The target is a bacterial [ribosomal protein bS18]-alanine N-acetyltransferase: MAKVEDLEEILSIERVSFPNPYTLKLFQMELYLDIAHLLIAKKQGRVVGYIDFWHVGPEIHLVNIAVHPEYRRHGIGESLMRTMVSYGEGNHVEEIYLDVRVSNKGAIALYEKYGFKTSSVRKAYYKDNNEDALVMRKGMGGRP

The starting design is a 64-residue minibinder: MDAREEKFLRLAVEIGKYMFKELLEEFREGGLSPEEQVELVAEFLDRFVKAVDFIYRASKYWHN

A model of the two together, with the target as the first chain:
């Protein structure tokens, strides 16, 4: 779980990963929101990635996942995904949802590896280039 | 309405639905004084307003 002292490192990753990054204040607000889970991956005491998801009833909404550019392709993204999926299993989550750019083939491949499937499209969701988003869903199979 | 507005409204409704469901479950368990009932409702409103406020502010950054 991220702490206040982790936020500057999280923000540095956010700023290089996304065209319209969250502000420090938004991340600070999120730390005190009981539905929100901002989790970090560390290597040698340094934050190298984070995952941000919301747990609402039987659902998880994956908000963001990002890995420090220097640590990409080191299994960090997979580790963060595994942590979220494990959290969902331990909390009787029935489904995980996310939005992803249709052009982001790497992220889509990662999500498909973890059992996410495309369920719908949000037209012109990303305002920087009017790109569509795929809505992807993973059933957890947590029912007996 | 645009896709971002639709997502915000869906999330706000989901949050309200499940937080209210939790509140109802606590009332069904019983044993609450009138003061405890008021405190639970106040806590529910506080949690709901904080979550919706955050989501609204964050929705302006969902261009990631």
């Amino acid at each position: 779980m991220a702490k206040v002292e982790d936020l500057e490192e999280i923000l540095s990753i956010e700023r290089v990963s996304f065209p319209n990054p969250y502000t420090l204040k938004l991340f600070q607000m999120e730390l005190y929101l009981d539905i929100a889970h901002l989790l970090i991956a560390k290597k040698q005491g340094r934050v190298v990635g984070y995952i941000d998801f919301w747990h609402v009833g039987p659902e998880i909404h994956l908000v963001n996942i990002a890995v420090h550019p220097e640590y990409r392709r080191h299994g960090i993204g997979e580790s963060l995904m595994r942590t979220m999926v494990s959290y969902g299993e331990g909390n009787h989550v029935e489904e995980i949802y996310l939005d992803v750019r249709v052009s982001n083939k790497g992220a889509i491949a990662l999500y498909e590896k973890y059992g996410f499937k495309t369920s719908s499209v949000r037209k012109a969701y990303y305002k920087d280039n009017n790109e569509d988003a795929l809505v992807m869903r993973k059933g957890m199979g947590g029912r007996p | 309405m645009d896709a971002r507005e639709e997502k915000f409204l869906r999330l706000a409704v989901e949050i309200g639905k499940y937080m209210f469901k939790e509140l109802l479950e606590e009332f069904r368990e019983g044993g609450l004084s009138p003061e405890e009932q008021v405190e639970l409702v106040a806590e529910f409103l506080d949690r709901f307003v904080k979550a919706v406020d955050f989501i609204y502010r964050a929705s302006k950054y969902w261009h990631n």

The site centers on the target's hydrophobic Leu26, Met29, Leu33, Ile35, Trp54 and Val56, with acidic Glu30, Asp34, Glu59 and Asp99 nearby. The binder covers it with two helices, while its tail loop reaches target Asn20, Tyr22 and Tyr125. Every structure and outcome here is computed, with a model's score taking the place of an experiment.

What does Glu14Arg/Arg47Gln do to the starting design? Binder Glu14 lies near the like-charged target Glu59, and binder Arg47 forms a salt bridge with target Asp34. The pair is predicted to bind better and is kept. Arg14 now bridges to Glu59, while Gln47 hydrogen-bonds to the target backbone at Tyr32 and Asp34. Turning repulsion into attraction probably helps, though neither mutation is tested alone.

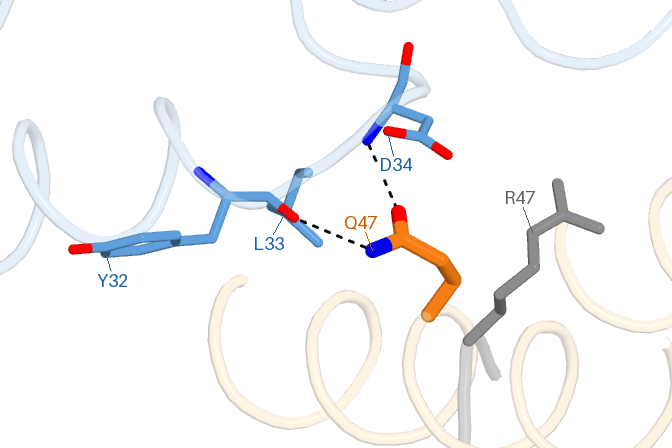
Arg47Gln beside target Tyr32, Leu33 and Asp34, with the old side chain gray, the new one orange and target residues blue. Throughout, dashed lines are the polar contacts of just the one model drawn; a bond that most other predictions lack is treated as absent in the text.

How does Gln47Met fare? It replaces the amide that bonds to the target backbone, and it scores far below the best design so far. No reliable binding pose emerges. Methionine is similar in size, so the lost hydrogen bonds are the likely cause.

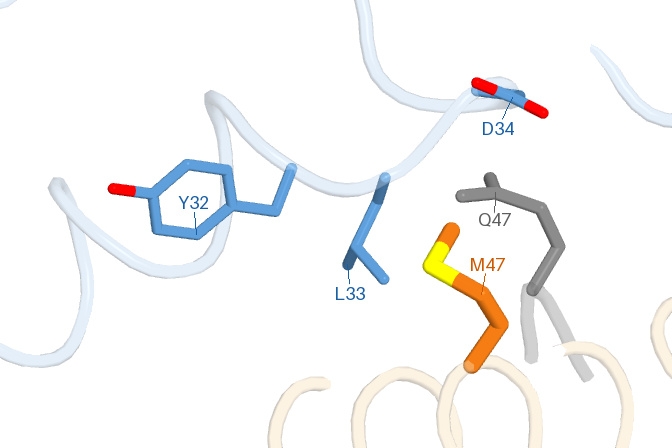
Gln47Met beside target Tyr32, Leu33 and Asp34.

What about Tyr18Val/Gln47Met/Arg57Lys? Alongside the same glutamine, this round changes binder Tyr18, which rests on target Val56, Gly57 and Pro58, and binder Arg57, which touches target Met29 near Lys25. The calculation strongly disfavors it and cannot place the binder confidently. Gln47Met could account for that alone, leaving the other mutations unjudged.

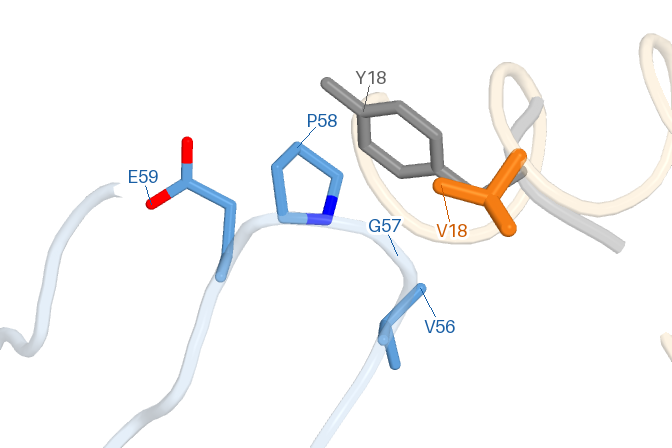
Tyr18Val beside target Val56, Gly57, Pro58 and Glu59.

What follows from Arg4Gln/Arg14Lys? Binder Arg4 lies against target Tyr125 and Lys127, and Arg14 pairs with target Glu59. The variant scores about level and is not kept. Gln4 retains both neighbors and bonds to the Tyr125 backbone, while Lys14 preserves the salt bridge, suggesting that either positive residue serves.

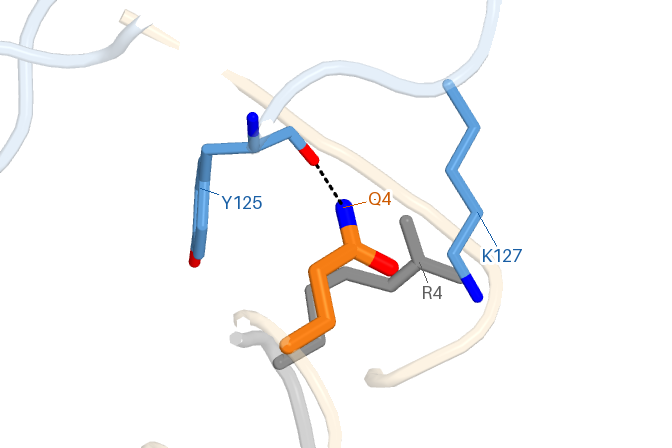
Arg4Gln beside target Tyr125 and Lys127.

How does the interface respond to Ile15Tyr/Phe54Trp? Binder Ile15 nestles against target Ile35, Trp54 and Val56, and binder Phe54 sits among target Tyr22, Leu26, Met29, Glu30, Leu33 and Trp54. The pair is predicted to bind far worse, with no dependable pose. Either larger side chain may crowd the interface.

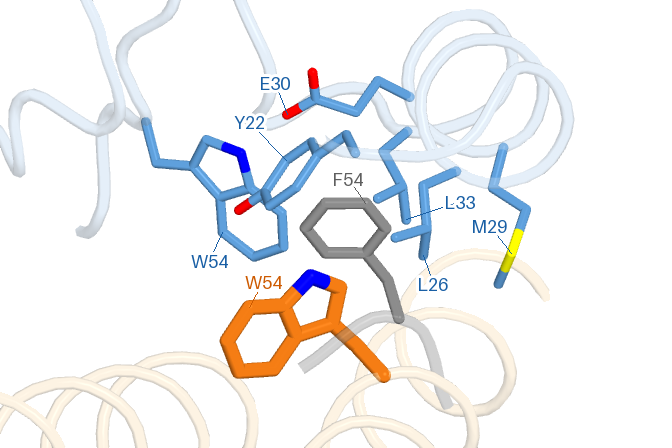
Phe54Trp, overlaid on the earlier pose, among target Leu26, Met29, Glu30 and Leu33.

And Arg14Phe/Ile15Asn/Phe54Gln/Tyr61Ala? The first three positions supply the salt bridge and packing just described, while binder Tyr61 touches target Asn20, Pro21, Tyr22, Thr23 and Leu26. The result is far inferior by the score, and its placement is uncertain. Removing a charge pair and so much nonpolar surface together plausibly explains it.

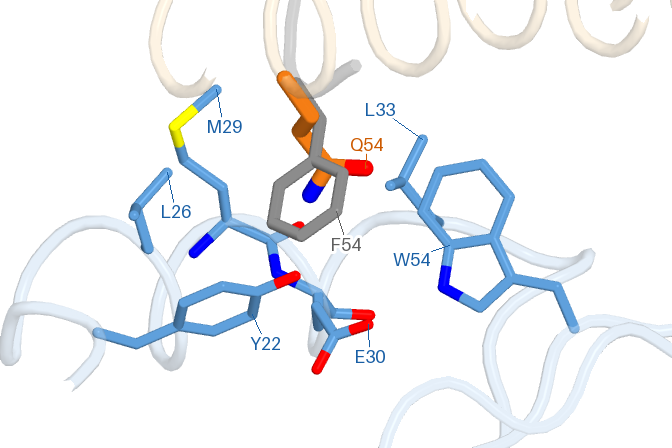
Phe54Gln, overlaid on the earlier pose, among target Tyr22, Leu26, Leu33 and Trp54.

Where does Ile15Leu/Gln47Arg/Phe54His/Trp62Pro land? It alters both packing residues, the backbone-bonding glutamine and binder Trp62, which touches target Asn20, Tyr126 and Lys127. The score is essentially unchanged, and the set is not adopted. Leu15 keeps target Ile35 and Val56, Arg47 bridges to target Asp34, His54 hydrogen-bonds to target Glu30, and Pro62 meets target Tyr125 and Tyr126. Gains and losses may cancel.

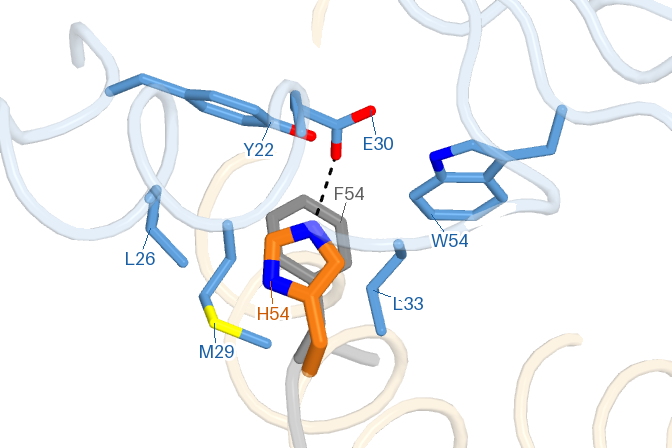
Phe54His among target Leu26, Met29, Glu30 and Leu33.

What happens with Arg14Tyr/Ile15Lys/Phe54Asn? The old residues pair with target Glu59 and flank target Trp54. The calculation heavily disfavors the trio and finds no convincing arrangement. A lost salt bridge, a charge on a hydrophobic patch and a missing ring could each contribute.

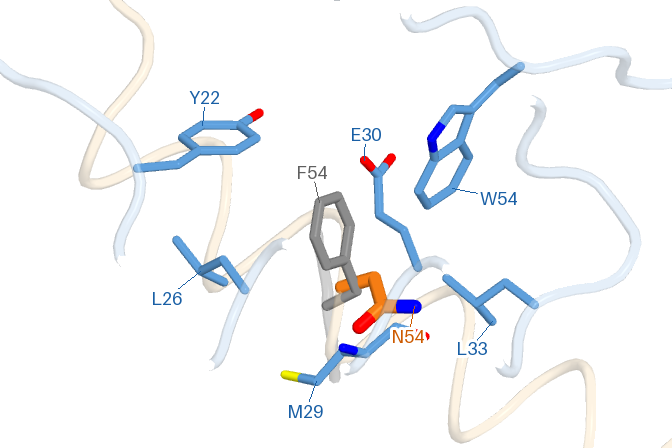
Phe54Asn, overlaid on the earlier pose, among target Leu26, Met29, Glu30 and Trp54.

How does Ala3Glu/Gln47Leu compare? Binder Ala3 only grazes target Arg122, Lys123 and Tyr125, whereas Gln47 bonds to the target backbone. The pair scores far below the best design so far and has no trustworthy pose. Leucine, like methionine, cannot replace those bonds, although Glu3 may share the blame.

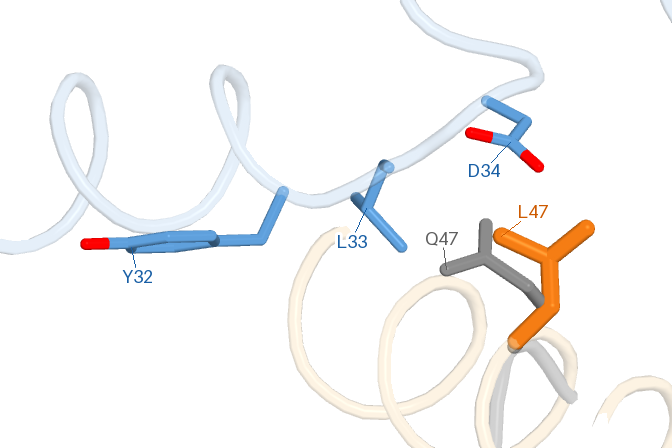
Gln47Leu, overlaid on the earlier pose, beside target Tyr32, Leu33 and Asp34.

What does Trp62Pro do alone? The binder's tryptophan lies against target Asn20, Tyr126 and Lys127. The mutation is predicted to stabilize the complex and is carried forward. Pro62 rests on target Tyr125 and Tyr126, and binder Asp46 gains a hydrogen bond to target Tyr32. Proline suits aromatic faces and may also steady the tail.

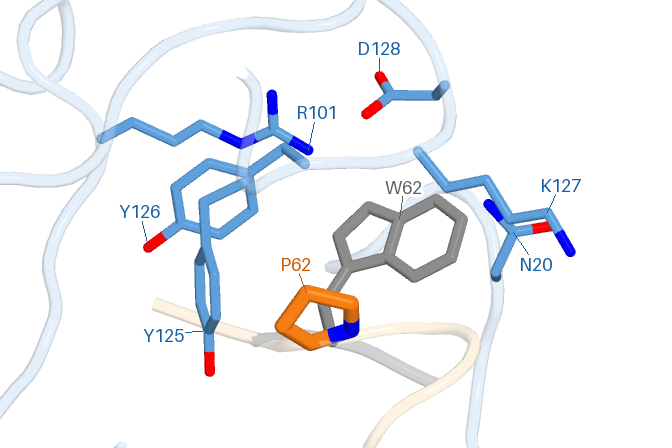
Trp62Pro beside target Asn20, Tyr125, Tyr126 and Lys127.

What comes of Lys7Glu/Arg14Ala/Lys50Met/His63Phe? Binder Lys7 and Arg14 bridge to target Asp99 and Glu59, Lys50 touches target Tyr32, and His63 hydrogen-bonds to target Glu14. The set is predicted to bind worse. Glu7 pairs with target Arg122 but faces Asp99, Ala14 loses its bridge, and Phe63 touches only target Tyr22. These polar losses probably outweigh Met50's added packing on target Met29 and Leu33.

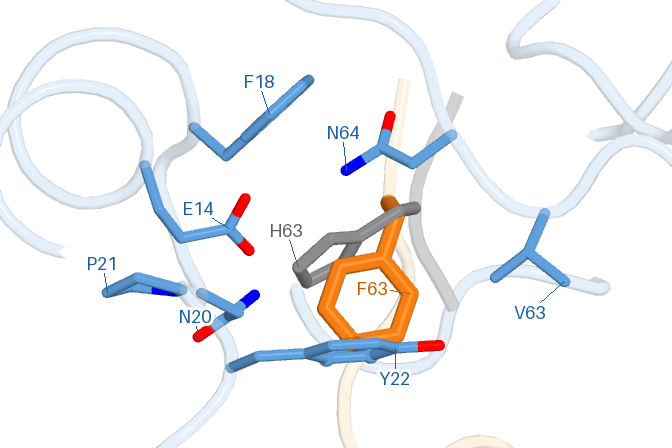
His63Phe beside target Glu14, Phe18, Tyr22 and Asn64.

And Arg14Lys/Ala58Val/His63Gln? Binder Arg14 pairs with target Glu59, Ala58 touches target Tyr22, and His63 bonds to target Glu14 amid Phe18, Tyr22 and Asn64. This round is favored by the calculation and becomes the best design so far. Lys14 keeps the bridge, Val58 also reaches target Leu26, and Gln63 adds hydrogen bonds to target Asn64 and the Asn20 backbone. Fuller packing and richer bonding may both contribute.

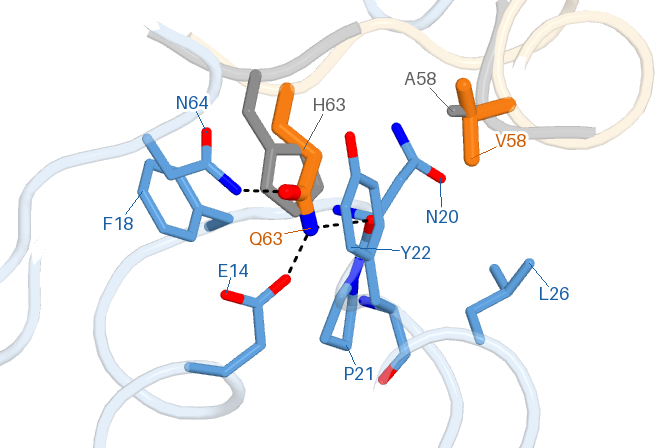
His63Gln and Ala58Val with target Glu14, Asn20, Tyr22, Leu26 and Asn64.

What is the effect of Tyr61Lys? Binder Tyr61 now leans on target Asn20 and Lys127. The variant is inferior by the score and is dropped. Lys61 merely brushes Asn20, so in this setting it seems to offer little in place of the ring's packing.

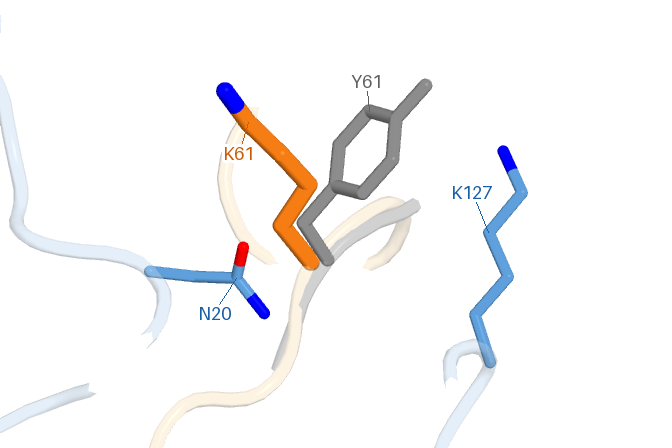
Tyr61Lys beside target Asn20 and Lys127.

How does Ile15Asn/Asp46Pro/Lys50Arg/Val58Ile turn out? Binder Ile15 covers the patch around target Ile35, Asp46 and Lys50 contact target Tyr32, and Val58 meets target Tyr22 and Leu26. The set is predicted to destabilize the complex greatly, leaving its geometry unresolved. A polar residue on that patch and a proline within the helix are plausible causes.

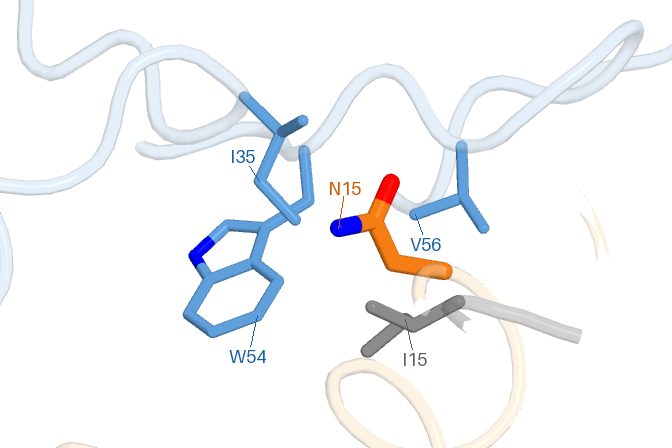
Ile15Asn beside target Ile35, Trp54 and Val56.

What about Ile15Leu/Asp53Pro/Phe54His/Tyr61Lys? Binder Ile15 and Phe54 flank target Trp54, Asp53 touches target Met29, and Tyr61 meets target Asn20 and Lys127. The combination scores above the best design so far and replaces it. Leu15 touches target Ile35, Pro53 has no lasting contact, and His54 hydrogen-bonds to target Glu30 while keeping much of the ring's packing. Lys61 now lies along target Asn20 and Tyr22 and bonds to the Pro21 backbone. Since Tyr61Lys scores lower alone, its companions may reposition the tail or simply outweigh its cost.

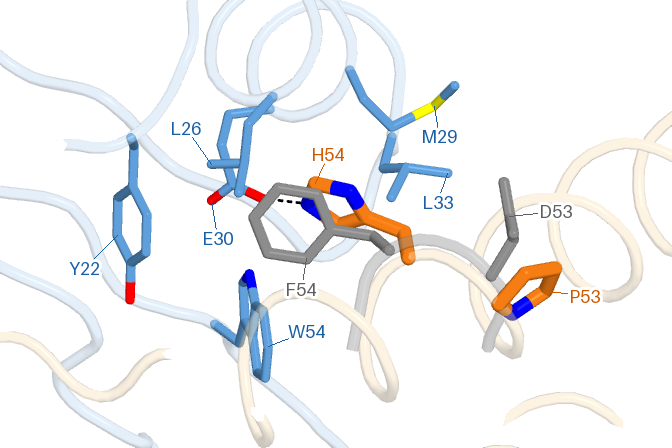
Phe54His and Asp53Pro with target Leu26, Met29, Glu30 and Leu33.

Where does Lys50Leu/Ile55Met stand? Binder Lys50 lies against target Tyr32, and Ile55 against target Trp54. The pair is predicted to bind far worse and yields no reliable pose. Both replacements could in principle pack there, so the contacts do not explain the drop.

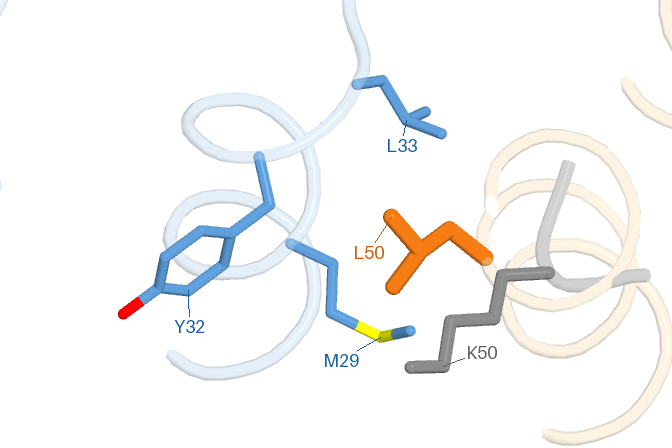
Lys50Leu beside target Met29, Tyr32 and Leu33.

How does Ile55Val/Gln63Glu/Asn64Gln fare? Binder Ile55 touches target Trp54, Gln63 bonds to target Glu14, and binder Asn64 bonds to target Tyr111 and, backbone to backbone, Arg101. The calculation strongly disfavors the set and leaves its placement in doubt. Glu63 would face another acid, though a shorter residue at 55 or a longer one at 64 may also matter.

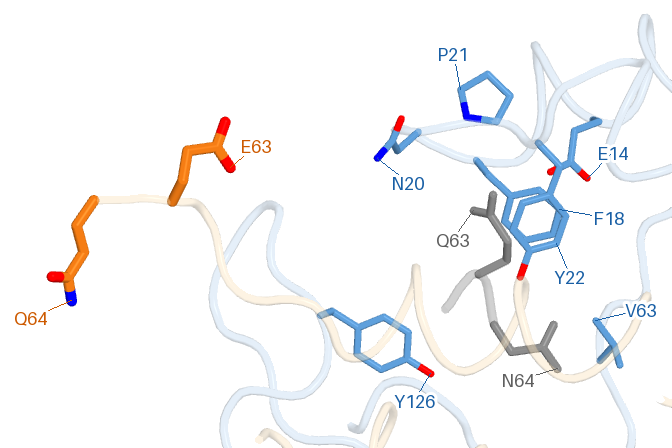
Asn64Gln and Gln63Glu, overlaid on the earlier pose, with target Glu14, Phe18, Asn20 and Tyr22.

The best design overall comes from the Ile15Leu/Asp53Pro/Phe54His/Tyr61Lys round and is predicted to bind far better than the start, with a confidently modelled interface: MDAREEKFLRLAVKLGKYMFKELLEEFREGGLSPEEQVELVAEFLDQFVKAVPHIYRVSKKPQN

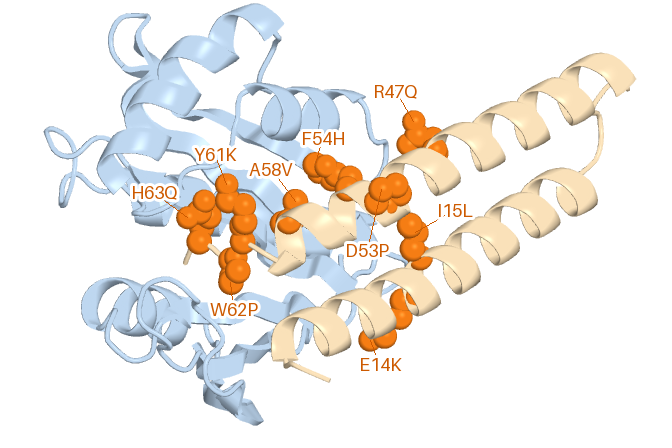
The final complex, with the target pale blue, the binder pale orange and side chains that differ from the start as orange spheres.

What, then, does this target want? On the binder's first helix, the predictions favor positive residues at 7 and 14, facing target Asp99 and Glu59, and isoleucine or leucine at 15, against target Ile35. On the second, they favor a hydrogen-bond donor such as glutamine at 47, histidine or phenylalanine at 54, and Ile55 and Val58 against target Trp54. In the tail, they favor Pro62 against target Tyr125 and Tyr126, followed by the neutral amides Gln63 and Asn64.

Single mutations give the clearest advice: the predictions favor proline at 62, and disfavor methionine at 47 and lysine on its own at 61. With less certainty, because the mutations come in combinations, they also disfavor acids facing the target's acids, polar or bulky residues at 15, and enlarging or removing the ring at 54.